A proline in a loop of the target, the phosphoribosylformylglycinamidine synthase subunit PurS from a Thermoplasmata archaeon, lies where the heavy-chain binding loops of an antibody Fv converge. Every structure and binding effect described here is a computational prediction, not a measurement.

Target sequence: MDPTQRTVRIEVRVSLKPGVMDAEAESVEKALGLLAISPTPVVQTARIYDLEFSGVTVEEARRLAQEAVDRLLANPVVHRVSVRADPG

Starting design: VH: EVQLVESGGGVVQPGRSLRLSCAASGFTFSDYAMHWVRQAPGKGPEWVAVIDLSGRRRHSADSVKGRFTISRDNSFNTLYLQMNSLGPEDTAVYYCARELDLGKSSSNALTFDFWGQGTLVTVSS VL: QSVLTQPPSVSGAPGQRVTISCTGSSSNIGAGDSVHWYQQLPGRAPKLLIFDNNKRPSGVPDRFSGSKSGTSASLAITGLQTEDEAYYYCQSFDSDLDDEVFGGGTKVTVL

Computed backbone of the complex, before any changes:
Amino acid sequence: MDPTQRTVRIEVRVSLKPGVMDAEAESVEKALGLLAISPTPVVQTARIYDLEFSGVTVEEARRLAQEAVDRLLANPVVHRVSVRADPG
Amino acid sequence: EVQLVESGGGVVQPGRSLRLSCAASGFTFSDYAMHWVRQAPGKGPEWVAVIDLSGRRRHSADSVKGRFTISRDNSFNTLYLQMNSLGPEDTAVYYCARELDLGKSSSNALTFDFWGQGTLVTVSS
Amino acid sequence: QSVLTQPPSVSGAPGQRVTISCTGSSSNIGAGDSVHWYQQLPGRAPKLLIFDNNKRPSGVPDRFSGSKSGTSASLAITGLQTEDEAYYYCQSFDSDLDDEVFGGGTKVTVL
Repeated sequence: MDPTQRTVRIEVRVSLKPGVMDAEAESVEKALGLLAISPTPVVQTARIYDLEFSGVTVEEARRLAQEAVDRLLANPVVHRVSVRADPG
Repeated sequence: EVQLVESGGGVVQPGRSLRLSCAASGFTFSDYAMHWVRQAPGKGPEWVAVIDLSGRRRHSADSVKGRFTISRDNSFNTLYLQMNSLGPEDTAVYYCARELDLGKSSSNALTFDFWGQGTLVTVSS
Repeated sequence: QSVLTQPPSVSGAPGQRVTISCTGSSSNIGAGDSVHWYQQLPGRAPKLLIFDNNKRPSGVPDRFSGSKSGTSASLAITGLQTEDEAYYYCQSFDSDLDDEVFGGGTKVTVL
């Protein structure tokens, strides 16, 4: 196997902290009620970034993913972030 | 000033149910996410469940998922934990905990700034 | 087994400095996750002592301080007093478990 063709996948899940109102989720709940989806579900939102890295170890990929979170992908005041090495 | 007072603990047989209550005072209860955290004898704490400000969004630890249900009544400033199908592994002191005010922490780890005195649940045959 | 490792006990005489270690891994403290510390006096509720590695809530004296380096964190108590005799717990978040993780606790004994 050619080492330069190996990929490492990191899943970054960004969700709201429990103390933050999820306005998008509330809007979706209301809309589902208007569509007569019953019982109407409780909704939560999250954003998932699937990051694929080539030519690095899992440890290095996790570190790079965390740097991306810290600098771009999340606001630590309102978000809660899970960074996982996920084989699929 | 901030006070959290748990009640409803006791000794029960395996398979039985209990409902815990936590009375909150000294703060605007509906502005805070609330948690249950338990501590087995001689062990560190274990997070159990969280409920958001509104009471609609709830999460629980894998170890209690499907058996325990967190709820709240914002008009009575009360947090609840319905515990079903109790087993010996659920023996612990159960604490009601308030999540630190939004914006005070930039941590991914949840911060519990006030805890109640705890209520003991013993599951024993 | 606690995910975060703390010594079961530490001791010191009044006025001394004691430190409590909290050792994690690359999926929690080593990933840059913050560490919180709680003090639990015997028969009392836990109390938030340090959050976000080194921040003190109002009312916590400055003789309590925290730090984090690598995969480990440390709580220091300077000027040890008899009322500091308690259990101390560290907490962080673990990305692989997707959950809050706590240490097993350290009893501080004042000699």

Binder residues are marked HC (heavy chain) or LC (light chain), and unmarked residues belong to the target. Numbering is sequential along each chain.

Initially, that proline, P18, rests against HC A33, V50, E99 and L110. To one side, CDR-H2 arginines pair with the target's helical glutamates E26 and E29. To the other, target R80 meets HC L110, LC F93 and LC E100. Each design is made from the best so far, called the template, which begins as the starting Fv.

## Design 1

HC E99→V, S106→I and N108→Q replace CDR-H3 residues that contact target P18, P76 and V81, respectively. Together they are a large predicted loss for binding, and the template stands. No reliable pose emerges, although the longer glutamine may be unable to keep the asparagine's hydrogen bond to the V81 backbone.

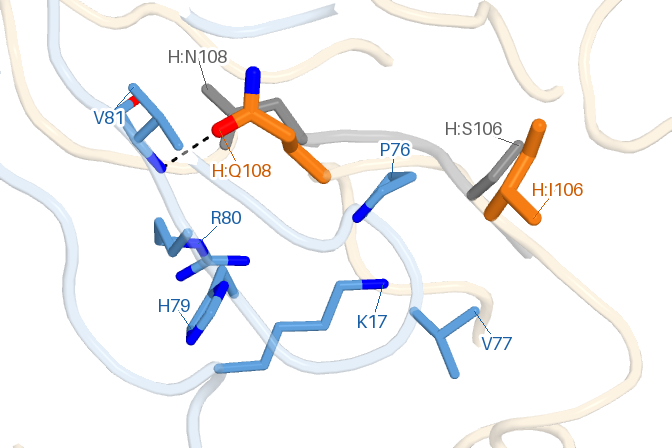
HC N108→Q and S106→I near target P76 and V81, with old side chains gray, new ones orange and target residues blue. In every panel, a dashed line is a polar contact in that particular model; the description keeps to bonds found in a majority of the models.

## Design 2

HC R56→G removes a CDR-H2 side chain that forms salt bridges with target E26 and E29. The mutation is predicted to weaken binding greatly and is dropped. The binder's placement is uncertain; lost charge pairing and a more flexible loop are both plausible causes.

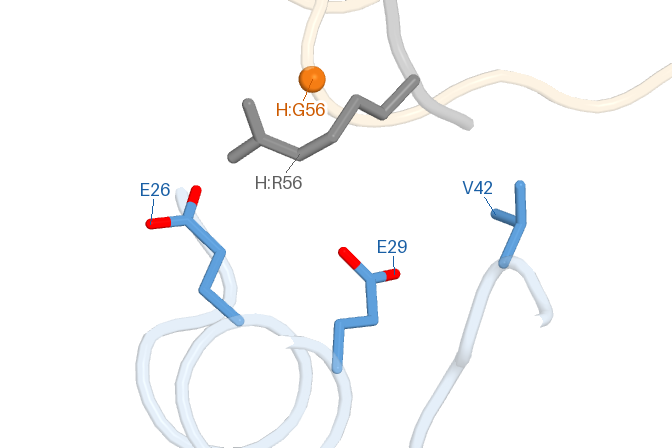
HC R56→G beside target E26, E29 and V42.

## Design 3

HC L102→E, LC F93→D and LC D98→T alter residues that lie against target V20, lie against R80 and graze S82, respectively. The result is a far looser predicted binder than the template and is discarded. No dependable structure is available, but carboxylates probably substitute poorly for nonpolar packing.

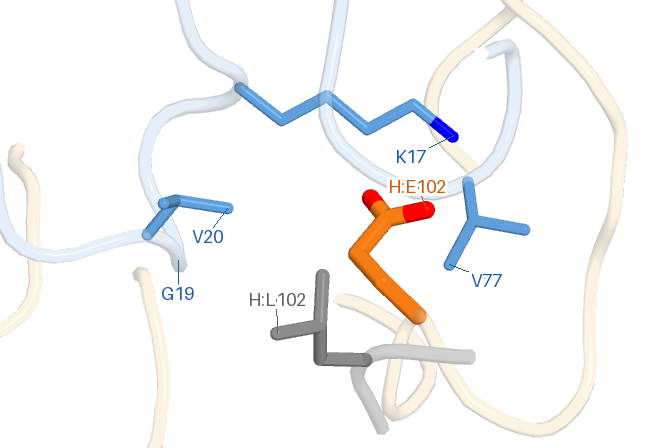
HC L102→E, laid onto the template's pose, near target K17 and V20.

## Design 4

HC G103→W enlarges a residue just reaching target V77, while HC N108→Y replaces the hydrogen-bond partner of the V81 backbone. Relative to the template, which is retained, predicted binding deteriorates sharply. The complex is poorly defined, so crowding of CDR-H3 by the rings is only a possibility.

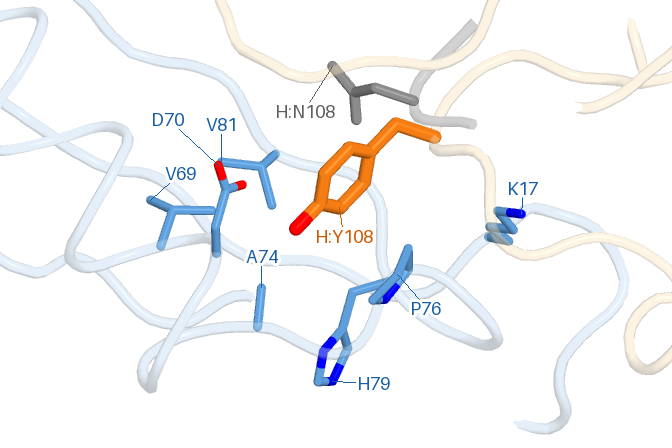
HC N108→Y near target D70, P76 and V81.

## Design 5

HC R57→T removes an arginine that pairs with target E26 and E29 and contacts V43 and Q44. HC L102→S and N108→E change the neighbors of V20 and V81. The set amounts to a large predicted loss and is not kept. No clear binding mode appears; added negative charge may suit this partly acidic site badly.

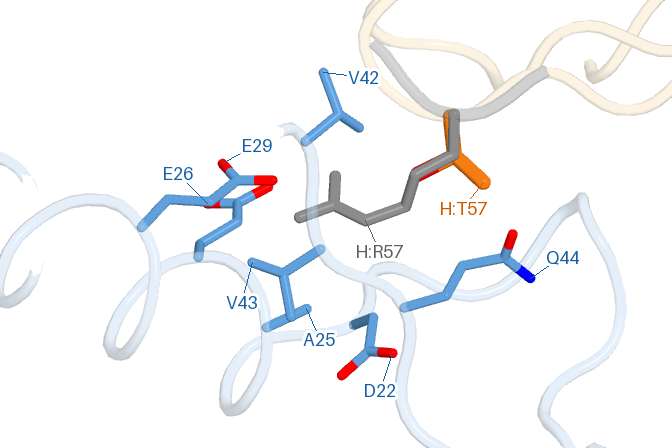
HC R57→T, superimposed on the template's pose, near target E26, E29 and Q44.

## Design 6

HC L110→Y changes the CDR-H3 leucine touching target P18 and R80. The mutation strengthens predicted binding, and this design becomes the template. Tyrosine keeps both contacts, its ring probably offering a broader packing surface. HC N108 now rests against R80 and LC S95 hydrogen-bonds to the V83 backbone, while HC E99 loses its packing with P18.

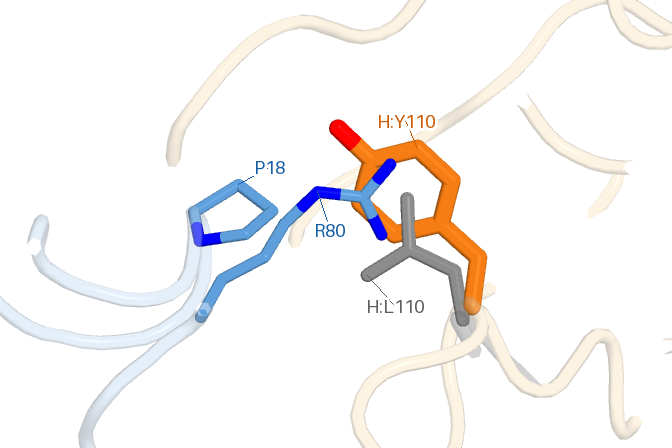
HC L110→Y with target P18 and R80.

## Design 7

HC R57→S shortens the arginine contacting target E29, V43 and Q44, and HC Y110→W enlarges the ring against P18 and R80. This Fv is predicted to bind far more loosely than the template, which stays. Tryptophan keeps the ring's contacts, whereas serine only hydrogen-bonds to Q44. The arginine's loss is therefore the likelier cause, though it is not isolated.

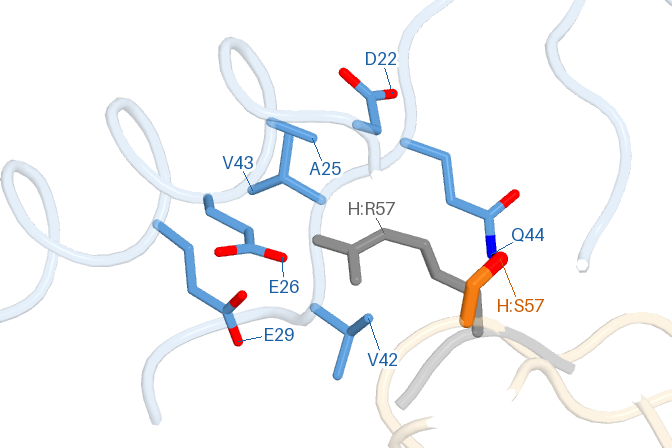
HC R57→S near target E29, V43 and Q44.

## Design 8

HC L102→N puts an amide where leucine meets target V20. Relative to the template, predicted binding is essentially unchanged, and the mutation is not adopted. Asparagine only skims G19 and V20, and LC S95 trades its V83 contacts for a hydrogen bond to R62. The leucine's packing appears dispensable.

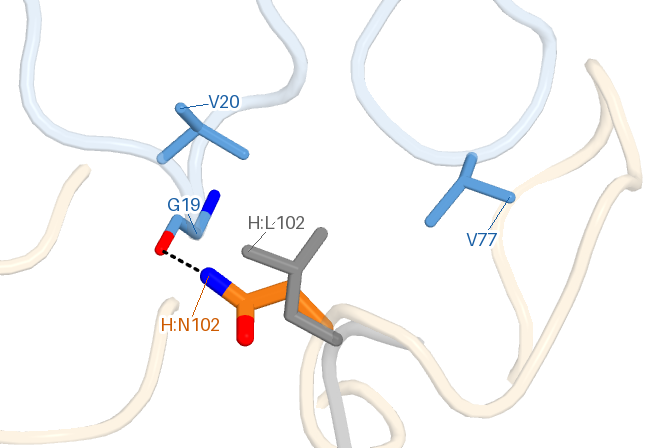
HC L102→N beside target G19, V20 and V77.

## Design 9

HC L102→I alters the contact with target V20, HC S105→N a residue whose backbone hydrogen-bonds to K17, and LC A31→G a marginal neighbor of Q66. The combination is about neutral for predicted binding, so the template remains. Isoleucine packs against both K17 and V20, perhaps offsetting the loss of the K17 hydrogen bond and of HC N108's packing with R80.

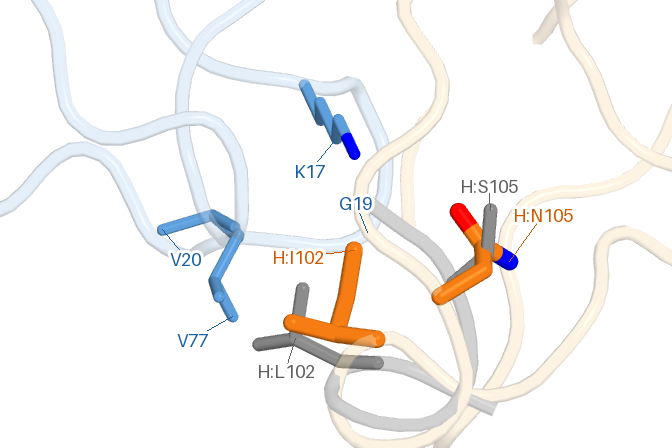
HC L102→I and S105→N near target K17, V20 and V77.

## Design 10

HC S54→R changes a residue with no persistent contact, LC A31→I one grazing target Q66, and LC S95→Q one hydrogen-bonded to V83 and R84. These mutations strengthen predicted binding and enter the template. Arginine forms a salt bridge with E26, isoleucine packs against Q66, and glutamine bonds to the V81 and V83 backbones. HC R57 shifts from E29 and V43 to the L16 and V20 backbones, and HC L53 gains a main-chain bond with P18. Longer reach plausibly helps at any of the mutated positions.

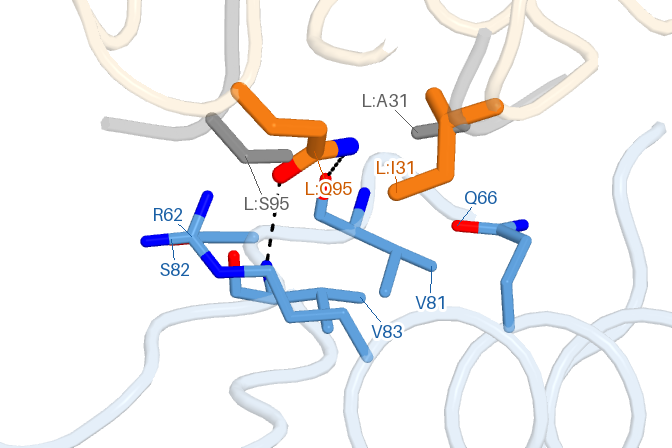
LC S95→Q and A31→I near target Q66, V81 and V83.

## Design 11

HC S105→Y replaces a residue hydrogen-bonded to target K17, and HC N108→G one engaging R80 and V81. The product is a much looser predicted binder than the template and is set aside. Its pose is unresolved; added bulk or the missing amide may unsettle CDR-H3.

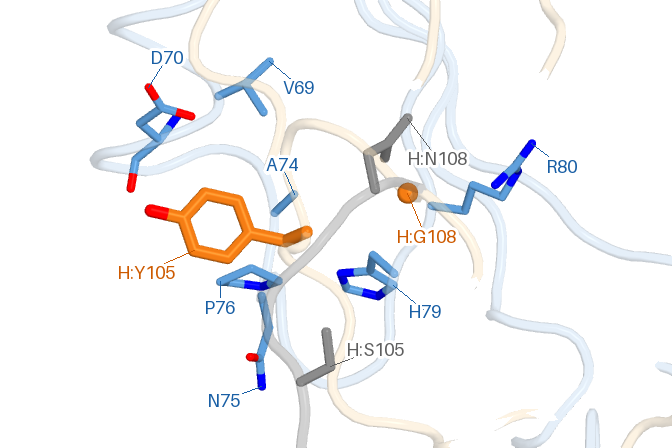
HC S105→Y and N108→G, placed on the template's pose, near target P76, H79 and R80.

## Design 12

HC R57→A truncates the arginine that bonds to the target's L16 and V20 backbones and lies against D22 and Q44. HC A109→T changes a slight contact with R80. Predicted binding deteriorates relative to the template, and neither is kept. Alanine retains only Q44 and threonine has no stable partner, suggesting that the lost backbone bonds matter.

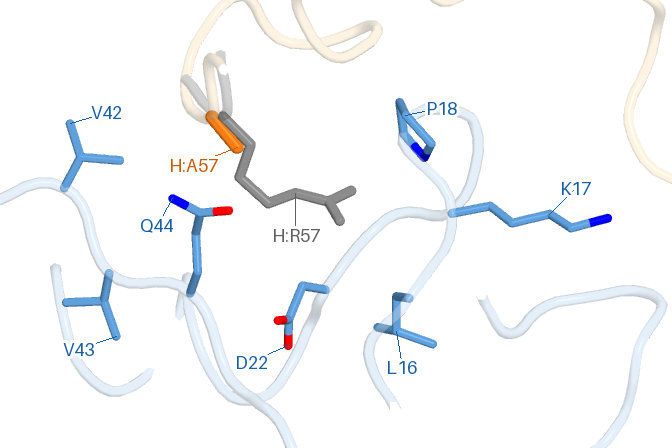
HC R57→A near target L16, D22 and Q44.

## Design 13

HC D52→M, R54→N and L102→Y replace the partners of target P18, E26 and V20, respectively. The net effect is a predicted loss for binding, leaving the template in place. Methionine still meets P18, and tyrosine spreads over G19, V20, V77 and V78. That packing apparently cannot repay the vanished E26 salt bridge and CDR-H2 hydrogen bonds to P18 and L16.

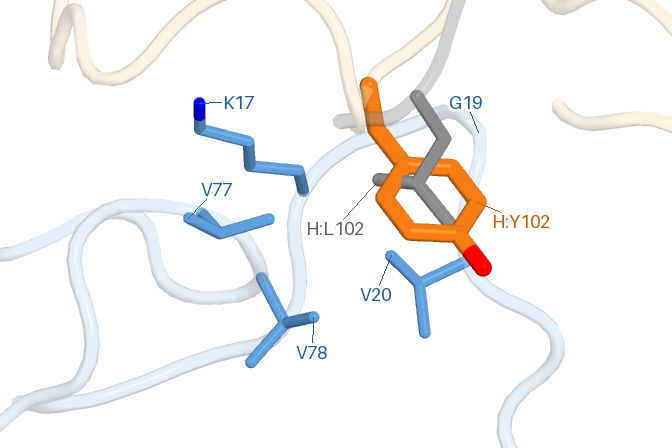
HC L102→Y with target G19, V20, V77 and V78.

## Design 14

HC G103→D, S107→W and Y110→P alter a light touch on target V77, a backbone hydrogen bond to K17, and the ring against P18 and R80. They weaken predicted binding severely and are rejected. The Fv cannot be placed reliably; proline both removes the ring and restricts the backbone, though any of the mutations could contribute.

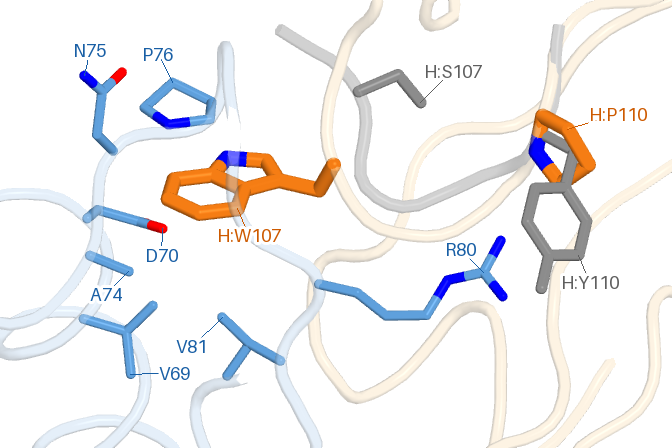
HC S107→W and Y110→P near target P76, R80 and V81.

## Design 15

HC D52→N and Y110→F change residues against target P18, the latter also against R80, while LC D98→N neutralizes a salt-bridge partner of R84. The resulting Fv is a looser predicted binder than the template, which is kept. The HC replacements preserve their packing, but LC N98 merely brushes S82. Loss of the salt bridge and of CDR-H2 bonds to P18 and L16 may explain the decline.

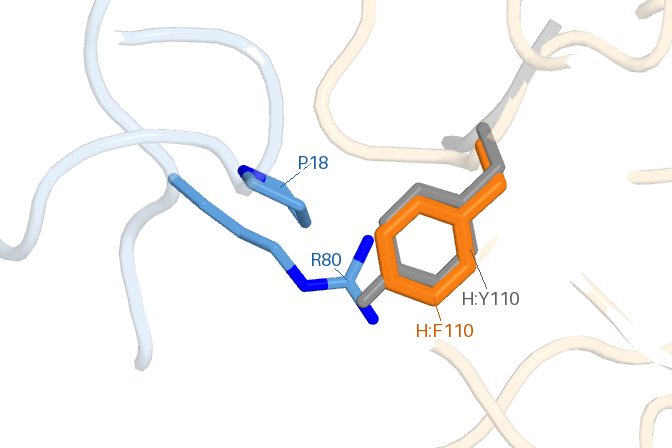
HC Y110→F with target P18 and R80.

## Design 16

HC E99→D shortens a residue grazing target P18, HC L102→N changes the V20 contact, and LC D96→G removes a salt bridge to R62. Relative to the template, predicted binding improves, and all are carried forward. Aspartate still grazes P18, asparagine packs against V20, and glycine scarcely reaches R62. The gain may be indirect: LC Q95 gives up V81 and S82 and bonds to R62, while HC L53 and R54 add packing with target M21 and E26.

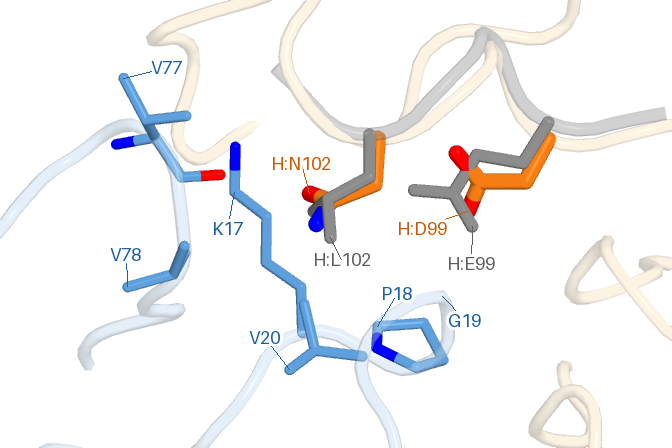
HC L102→N and E99→D near target P18 and V20.

## Design 17

HC L53→A trims a residue contacting target P18, G19 and M21. HC R56→K alters a partner of E26 and E29, and HC S107→N one of K17. The combination is a large predicted loss and is not adopted. Lysine keeps the E29 salt bridge and asparagine the K17 bond, but alanine retains only faint contact with P18. A weakened hold on that loop is a likely cause.

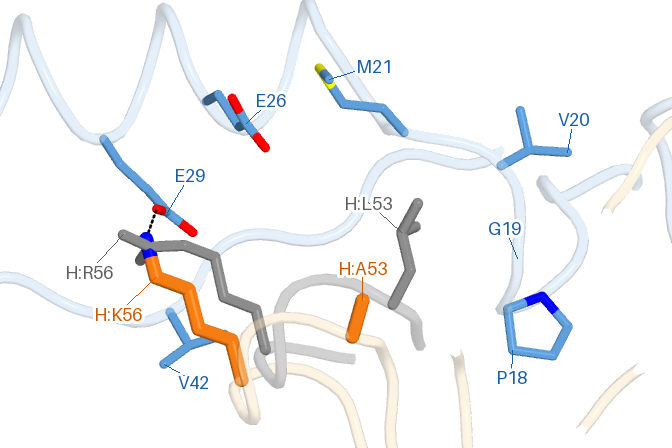
HC R56→K and L53→A near target P18, M21, E26 and E29.

## Design 18

HC H59→D replaces a histidine hydrogen-bonded to target Q44, and HC T111→V a residue without lasting target contact. The pair strengthens predicted binding and joins the template. Neither new residue steadily touches the target, so the contacts do not explain the gain.

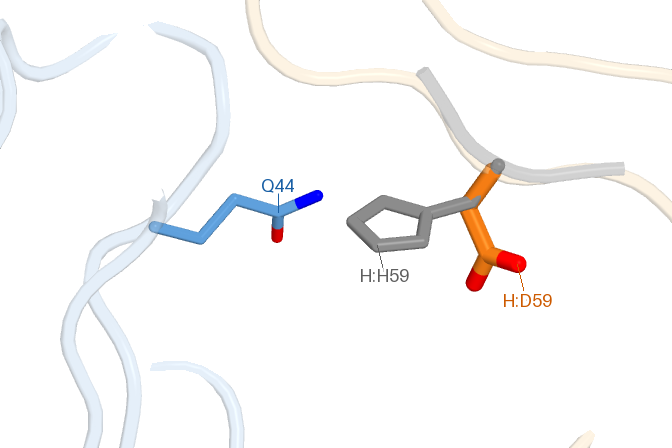
HC H59→D with target Q44.

## The resulting interface

Design 18 is the overall best, with predicted binding far better than that of the starting Fv. It carries HC S54→R, H59→D, E99→D, L102→N, L110→Y and T111→V, with LC A31→I, S95→Q and D96→G.

Final design: VH: EVQLVESGGGVVQPGRSLRLSCAASGFTFSDYAMHWVRQAPGKGPEWVAVIDLRGRRRDSADSVKGRFTISRDNSFNTLYLQMNSLGPEDTAVYYCARDLDNGKSSSNAYVFDFWGQGTLVTVSS VL: QSVLTQPPSVSGAPGQRVTISCTGSSSNIGIGDSVHWYQQLPGRAPKLLIFDNNKRPSGVPDRFSGSKSGTSASLAITGLQTEDEAYYYCQSFDQGLDDEVFGGGTKVTVL

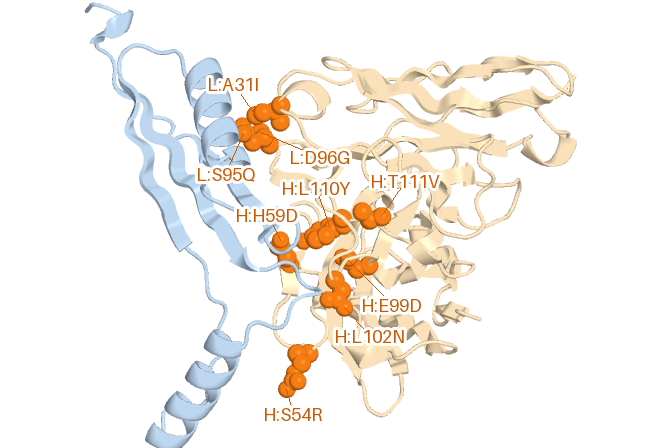
The final complex, with the target pale blue, the binder pale orange and side chains that differ from the start as orange spheres.

The predictions favor a binder that encloses target P18 and complements the charges on either side. Tyrosine at HC 110, the only gain isolated by a single mutation, packs against P18 and R80 and finally hydrogen-bonds to R80, which also meets aromatic LC F93 and acidic LC E100. In CDR-H2, the preferred residues are leucine at HC 53 against G19 and M21, arginines at HC 54 and 56 facing E26 and E29, and arginine at HC 57 bonding to the target loop's backbone.

In CDR-H3, the favored design keeps serines at HC 105 to 107 near K17 and P76, and asparagine at HC 108 for the V81 backbone. Nonpolar LC I31 and hydrogen-bonding LC Q95 extend the interface across Q66 and R62, although their support comes from a combined mutation. HC 102 tolerates either leucine or asparagine.

The predictions argue against removing the CDR-H2 arginines, trimming HC L53, replacing HC N108 or LC F93, and adding bulky rings at HC 103 to 108. Of these cautions, only that for HC R56 rests on a mutation tested alone.